Client: The target is a bacterial FAS1-like dehydratase domain-containing protein: MLLKPEELLEEARKLIGSETEVVRGRYPVEHDPIRRYCHMTDDTNPLFLDTEYAEFSRYGSVISPPLLIGYFTGNGPWPPADGSEPSLPAIPSPGDRLINLTTEWEFYEPVKIGDRLSYKRRVTDVFIKGIRLDSKAFWVKTEMLVYNQDEALVAMSTNLLVRHRTQEQQTTLA

The starting minibinder is: MKSIEITIDVPARAYLVSDPGVSIAVEIRATVVFYDDGRYRIRYDNLRFVDEDGDKWVAYLRSVIQ

Consultant: All structures and binding outcomes here are computed predictions, not measurements.

Client: The first step is Gln66→Gly in the binder. What happens?

Consultant: Gln66, at the binder's tail, only grazes target Leu47, Arg58 and Tyr59. The edit brings a large predicted gain, making this the template, the best design so far and the base for further edits. Glycine merely brushes target Asn45 and Leu47. Elsewhere, binder Arg13 gains a salt bridge to target Asp42, and binder Tyr15 a hydrogen bond to target Met40's backbone, though some strand contacts lapse. A smaller tail may let the binder settle differently.

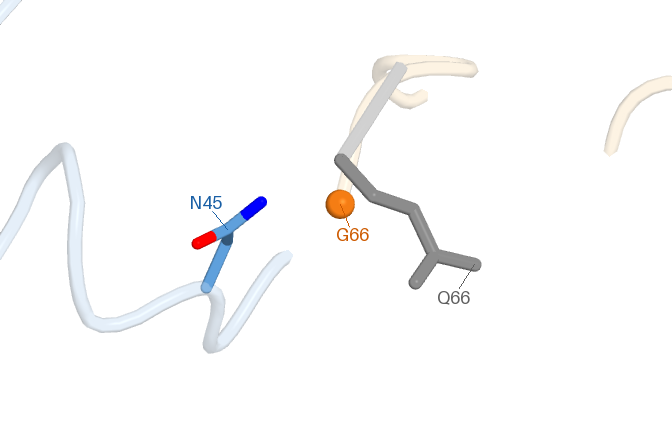
Gln66→Gly beside target Asn45, with the old side chain gray, the new residue orange and the target's residues blue. In every panel, a dashed line is a polar contact in that particular model; the text goes by what most predictions agree on, which may be fewer bonds.

Client: What about Arg62→Lys?

Consultant: This loop arginine hydrogen-bonds to the backbone of target Thr41 and Asp42 and rests against Asp42 and Asp43. Lysine comes out far behind in the prediction. It keeps only the Asp43 contact, and binder Arg13 and Tyr15 lose their new bonds. Charge alone seems insufficient: arginine's branched tip can probably bridge backbone oxygens that lysine cannot.

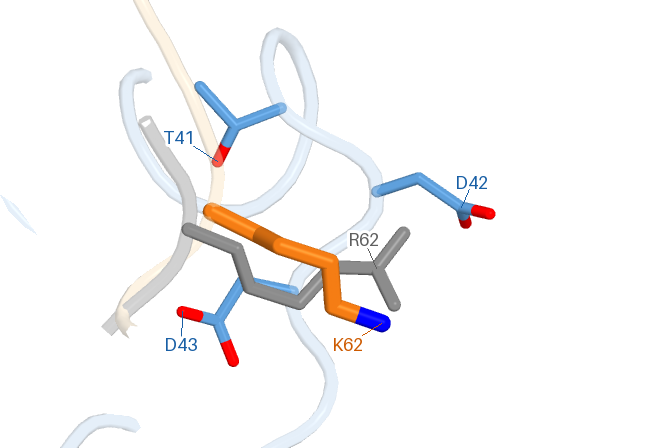
Arg62→Lys with target Thr41, Asp42 and Asp43.

Client: And Tyr40→Lys, Arg41→Gln, Arg43→Tyr and Arg62→Glu together?

Consultant: On the binder's third strand, Tyr40 lies against target Pro66 and Phe107, while Arg41 and Arg43 form salt bridges with target Glu104. Arg62 holds the target's acidic loop. The set is predicted to destabilize the complex severely, leaving no reliable placement. Removing positive charges from beside acidic residues is a plausible cause, but no edit is isolated.

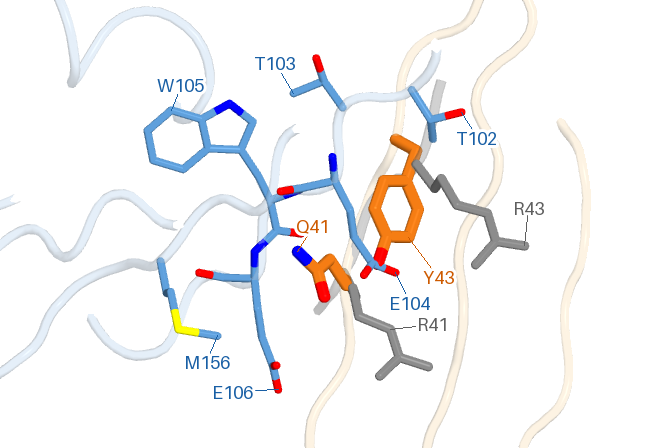
Arg43→Tyr and Arg41→Gln, overlaid on the template's pose, near target Thr102 through Glu106.

Client: How do Arg13→Tyr, Arg41→Tyr, Tyr44→Ser and Leu61→Ile fare?

Consultant: The arginines pair with target Asp42 and Glu104, respectively. Binder Tyr44 nestles among target Leu67, Thr103 and Trp105, and binder Leu61 also meets Leu67. The predicted loss is large, and the binder's position becomes uncertain. Lost salt bridges and lost hydrophobic packing could both contribute.

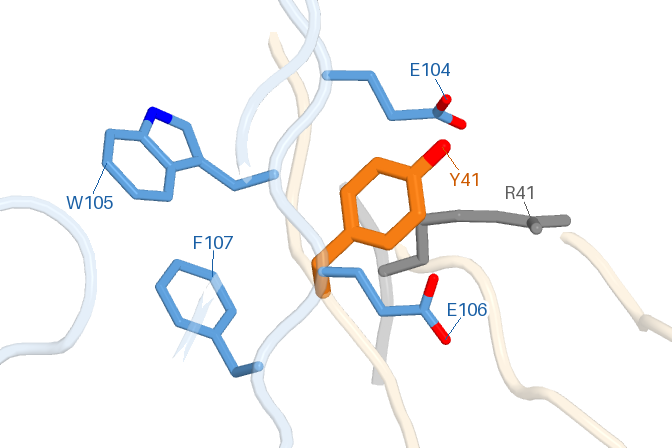
Arg41→Tyr, overlaid on the template's pose, near target Glu104 through Phe107.

Client: What does Leu61→Ile do alone?

Consultant: Leu61, on the binder's fifth strand, touches target Leu67 and hydrogen-bonds through its backbone to target Tyr37. Isoleucine is predicted to diminish binding sharply, with no dependable arrangement emerging. The two residues are equally large and similarly greasy, so shape is the likely issue: isoleucine branches closer to the backbone.

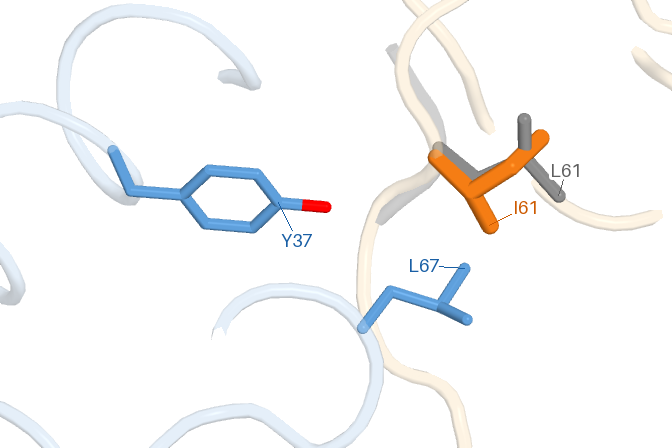
Leu61→Ile with target Tyr37 and Leu67.

Client: Next come Tyr44→Phe, Asp45→Asn, Arg62→Met and Ser63→Thr.

Consultant: Tyr44 sits against target Leu67, Thr103 and Trp105, and Asp45 skims target Leu101 and Thr102. Arg62 grips the acidic loop, while Ser63 meets target Asp43 and Phe48. This variant falls far behind in the prediction and has no trustworthy docking. Methionine cannot donate arginine's hydrogen bonds, which fits the lysine result, although the other edits may share the blame.

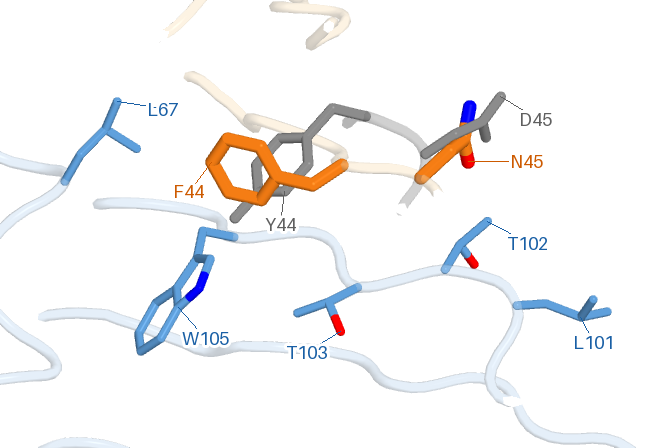
Tyr44→Phe and Asp45→Asn with target Leu67, Leu101, Thr102, Thr103 and Trp105.

Client: What about Arg41→Lys?

Consultant: Arg41 lies across target Glu104 and Glu106, forming a salt bridge with the former. Lysine comes out ahead in the prediction and joins the template. It touches only Glu106, so the contacts don't explain the gain, though a positive charge remains beside this acidic strand.

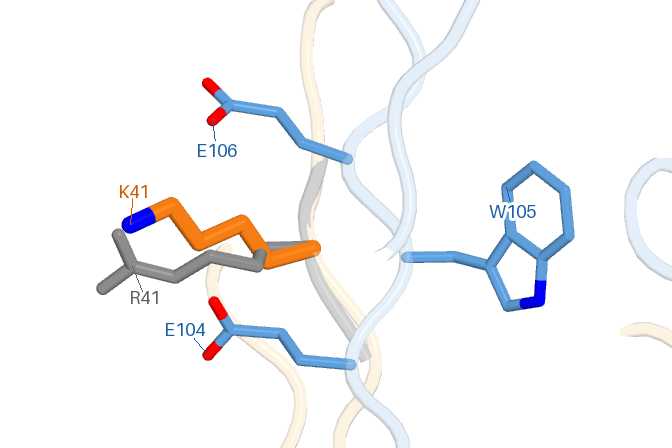
Arg41→Lys with target Glu104, Trp105 and Glu106.

Client: And Tyr40→Ala with Tyr44→Gln?

Consultant: Both tyrosines make backbone hydrogen bonds to the target strand, as in a shared β-sheet. Tyr40 also covers target Pro66 and Phe107, and Tyr44 covers target Leu67 and Trp105. A large predicted loss follows, without a credible binding position. Backbone pairing probably needs support from nonpolar side chains.

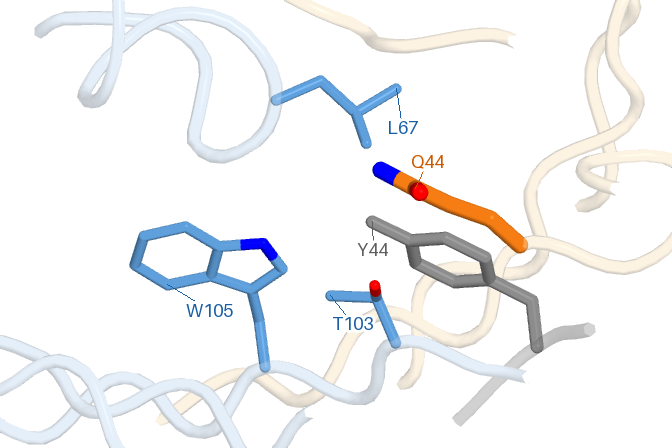
Tyr44→Gln with target Leu67, Thr103 and Trp105.

Client: What happens with Lys41→Arg and Tyr44→Leu?

Consultant: Lys41 rests on target Glu106, and Tyr44 on target Leu67, Thr103 and Trp105. The pair is predicted to destabilize the complex greatly. Leucine keeps the backbone bond and the Leu67 contact but loses the other packing. Arg41 regains target Glu104, while binder Arg13 and Arg43 lose their salt bridges. Undoing the lysine edit should cost something, but leucine probably adds to that by covering less surface than a ring.

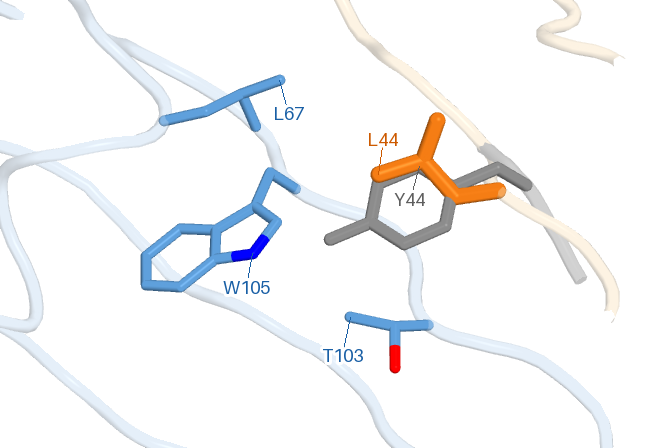
Tyr44→Leu with target Leu67, Thr103 and Trp105.

Client: How about Arg13→Lys, Arg39→Lys, Tyr40→Lys and Tyr44→His?

Consultant: Arg13 pairs with target Asp42, and Arg39 pairs with target Glu106 while leaning on target Tyr108. The tyrosines cover their nonpolar patches. Predicted binding is greatly diminished, and no clear pose remains. A charge on the target's Pro66 and Phe107 patch is one suspect among several.

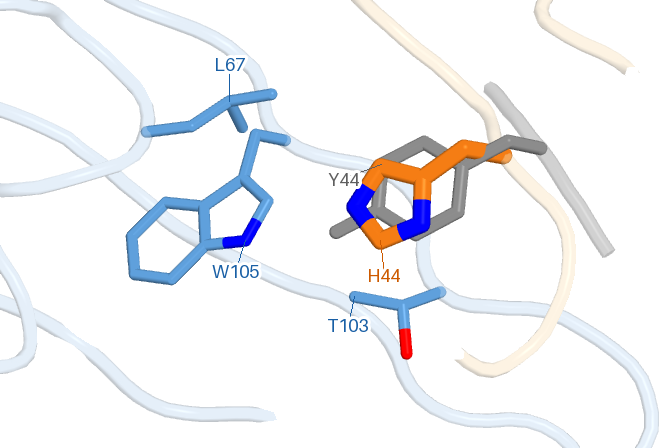
Tyr44→His with target Leu67, Thr103 and Trp105.

Client: And Ile42→Asn with Tyr44→Thr?

Consultant: Their backbones pair with target Trp105 and Thr103, respectively, and the tyrosine adds its ring packing. The result is a large predicted loss, with the placement unresolved. Small polar side chains likely leave this face of the strand too little hydrophobic surface.

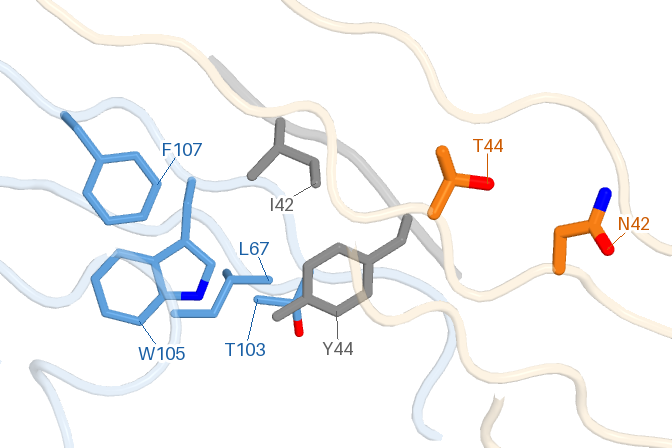
Tyr44→Thr and Ile42→Asn with target Leu67, Thr103, Trp105 and Phe107.

Client: What does Tyr40→Glu do?

Consultant: Tyr40 contacts target Pro66 and Phe107 and bonds to the latter's backbone. Glutamate lands far behind in the prediction, with no convincing pose. Burying a carboxylate against nonpolar residues is probably costly, and nearby target Glu106 may repel it.

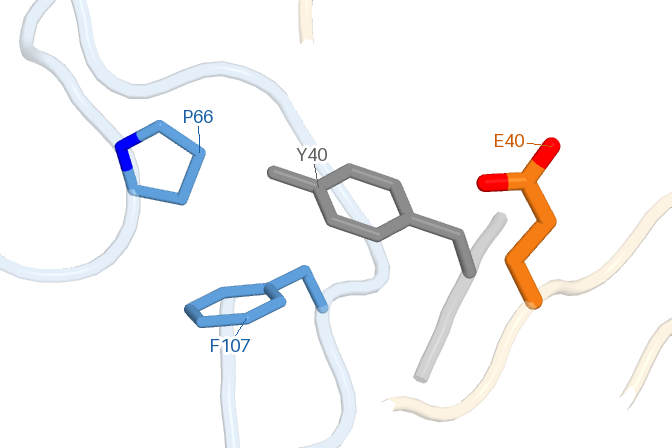
Tyr40→Glu with target Pro66 and Phe107.

Client: What about Tyr40→Leu with Asn46→Asp?

Consultant: Tyr40 occupies that same patch, while loop residue Asn46 touches target Asn100 and pairs with target Leu101's backbone. The edits are predicted to boost binding, and both enter the template. The new residues preserve those contacts, though binder Ser63 loses a hydrogen bond to target Asp43. The patch apparently accepts a nonaromatic hydrophobic residue, but neither edit can take sole credit.

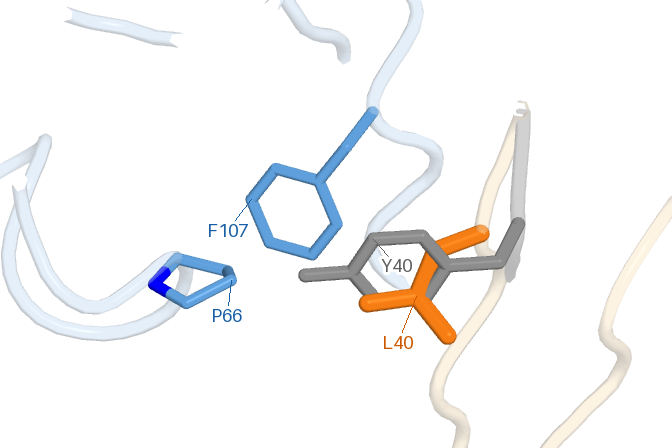
Tyr40→Leu with target Pro66 and Phe107.

Client: Next are Leu40→Asn, Ile42→Phe, Leu61→Ile and Ile65→Leu.

Consultant: Leu40 touches target Pro66 and Phe107, Ile42 now touches target Leu67 and Phe107, and Leu61 meets target Tyr37 and Leu67. Loop residue Ile65 contacts target Phe48 and Pro66, with a backbone bond to target Asn45. The predicted loss is large. Asn40 keeps only its backbone bond, Phe42 loses Phe107, and Leu65 retains only Pro66. Thinner packing is a likely cause. Ile61 preserves its contacts here, but that edit already gives a large predicted loss alone.

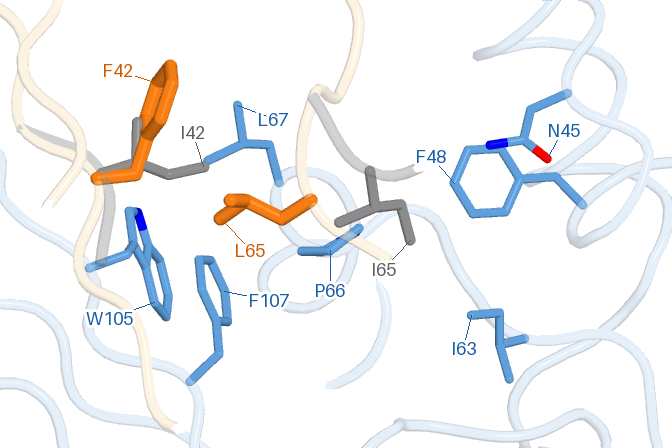
Ile42→Phe and Ile65→Leu with target Asn45, Phe48, Pro66, Leu67, Trp105 and Phe107.

Client: And Ile8→Ala, Asp46→Thr, Arg48→Ser and Leu61→Pro?

Consultant: Ile8 has no lasting target contact, Asp46 meets target Asn100 and Leu101, and Arg48 just brushes that asparagine. Leu61 supplies its backbone bond to target Tyr37. The combination is predicted to destabilize the complex strongly, and the binder finds no definite position. Proline lacks a backbone NH and may disrupt the strand, while alanine might weaken the binder's fold.

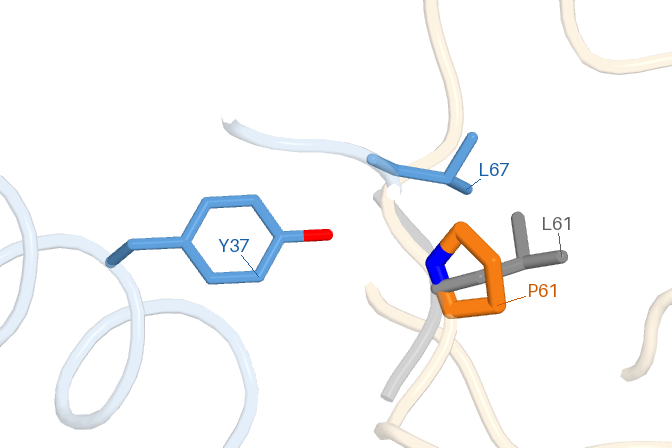
Leu61→Pro with target Tyr37 and Leu67.

Client: What about Arg29→Glu, Thr31→Ile, Leu40→Tyr and Asp45→Gly?

Consultant: Arg29 and Thr31, on the binder's second strand, make no persistent target contact. Leu40 covers target Pro66 and Phe107, and Asp45 hydrogen-bonds to target Thr102. This step yields a predicted gain and becomes the template. Tyrosine keeps leucine's contacts, glycine gives up the hydrogen bond, and binder Asp46 loses its backbone pairing. These contacts don't account for the gain, which might arise within the binder's own fold.

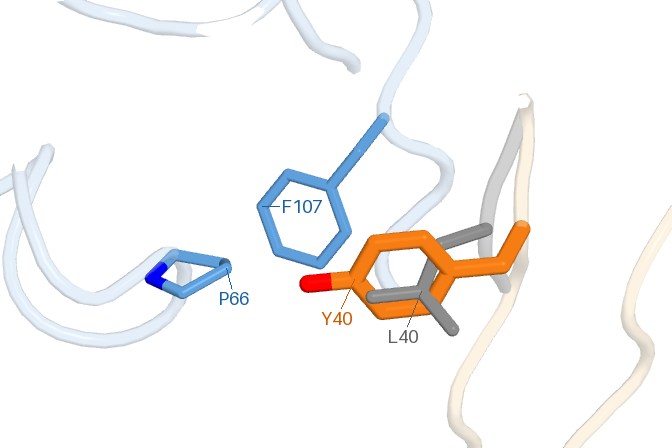
Leu40→Tyr with target Pro66 and Phe107.

Client: Which design is best overall?

Consultant: That template, far ahead of the start in the prediction. It carries Arg29→Glu, Thr31→Ile, Arg41→Lys, Asp45→Gly, Asn46→Asp and Gln66→Gly: MKSIEITIDVPARAYLVSDPGVSIAVEIEAIVVFYDDGRYKIRYGDLRFVDEDGDKWVAYLRSVIG

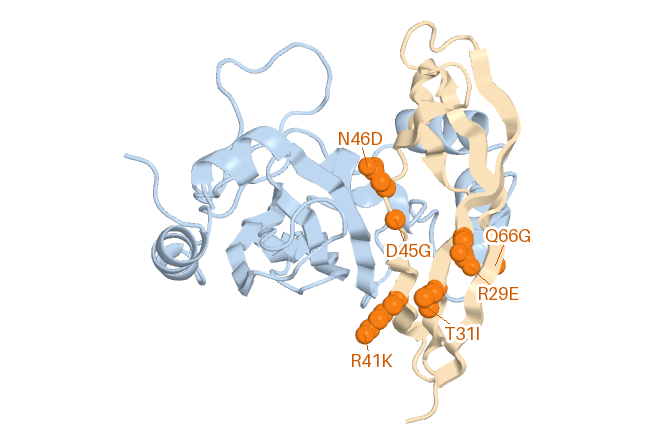
The final complex, with the target pale blue, the binder pale orange and side chains that differ from the start as orange spheres.

Client: So what does this target want from a binder?

Consultant: The predictions favor a binder strand paired with the backbone of target Thr103 through Phe107, its side chains alternating in character. One face is hydrophobic: tyrosine or leucine at 40 for target Pro66 and Phe107, isoleucine at 42, and tyrosine at 44 for target Leu67 and Trp105, although 42 and 44 are never edited alone. The other is positive, with Arg39, Lys41 and Arg43 facing target Glu104 and Glu106.

They also favor leucine at binder position 61, arginine at 62 for the acidic loop, and glycine at 66. Binder Arg13, Tyr15, Tyr60, Ser63 and Ile65 add contacts around target Tyr37 through Phe48. The predictions argue against charged or small polar residues on the hydrophobic face, and against assuming that similar residues are interchangeable: Leu61→Ile and Arg62→Lys each bring a large predicted loss.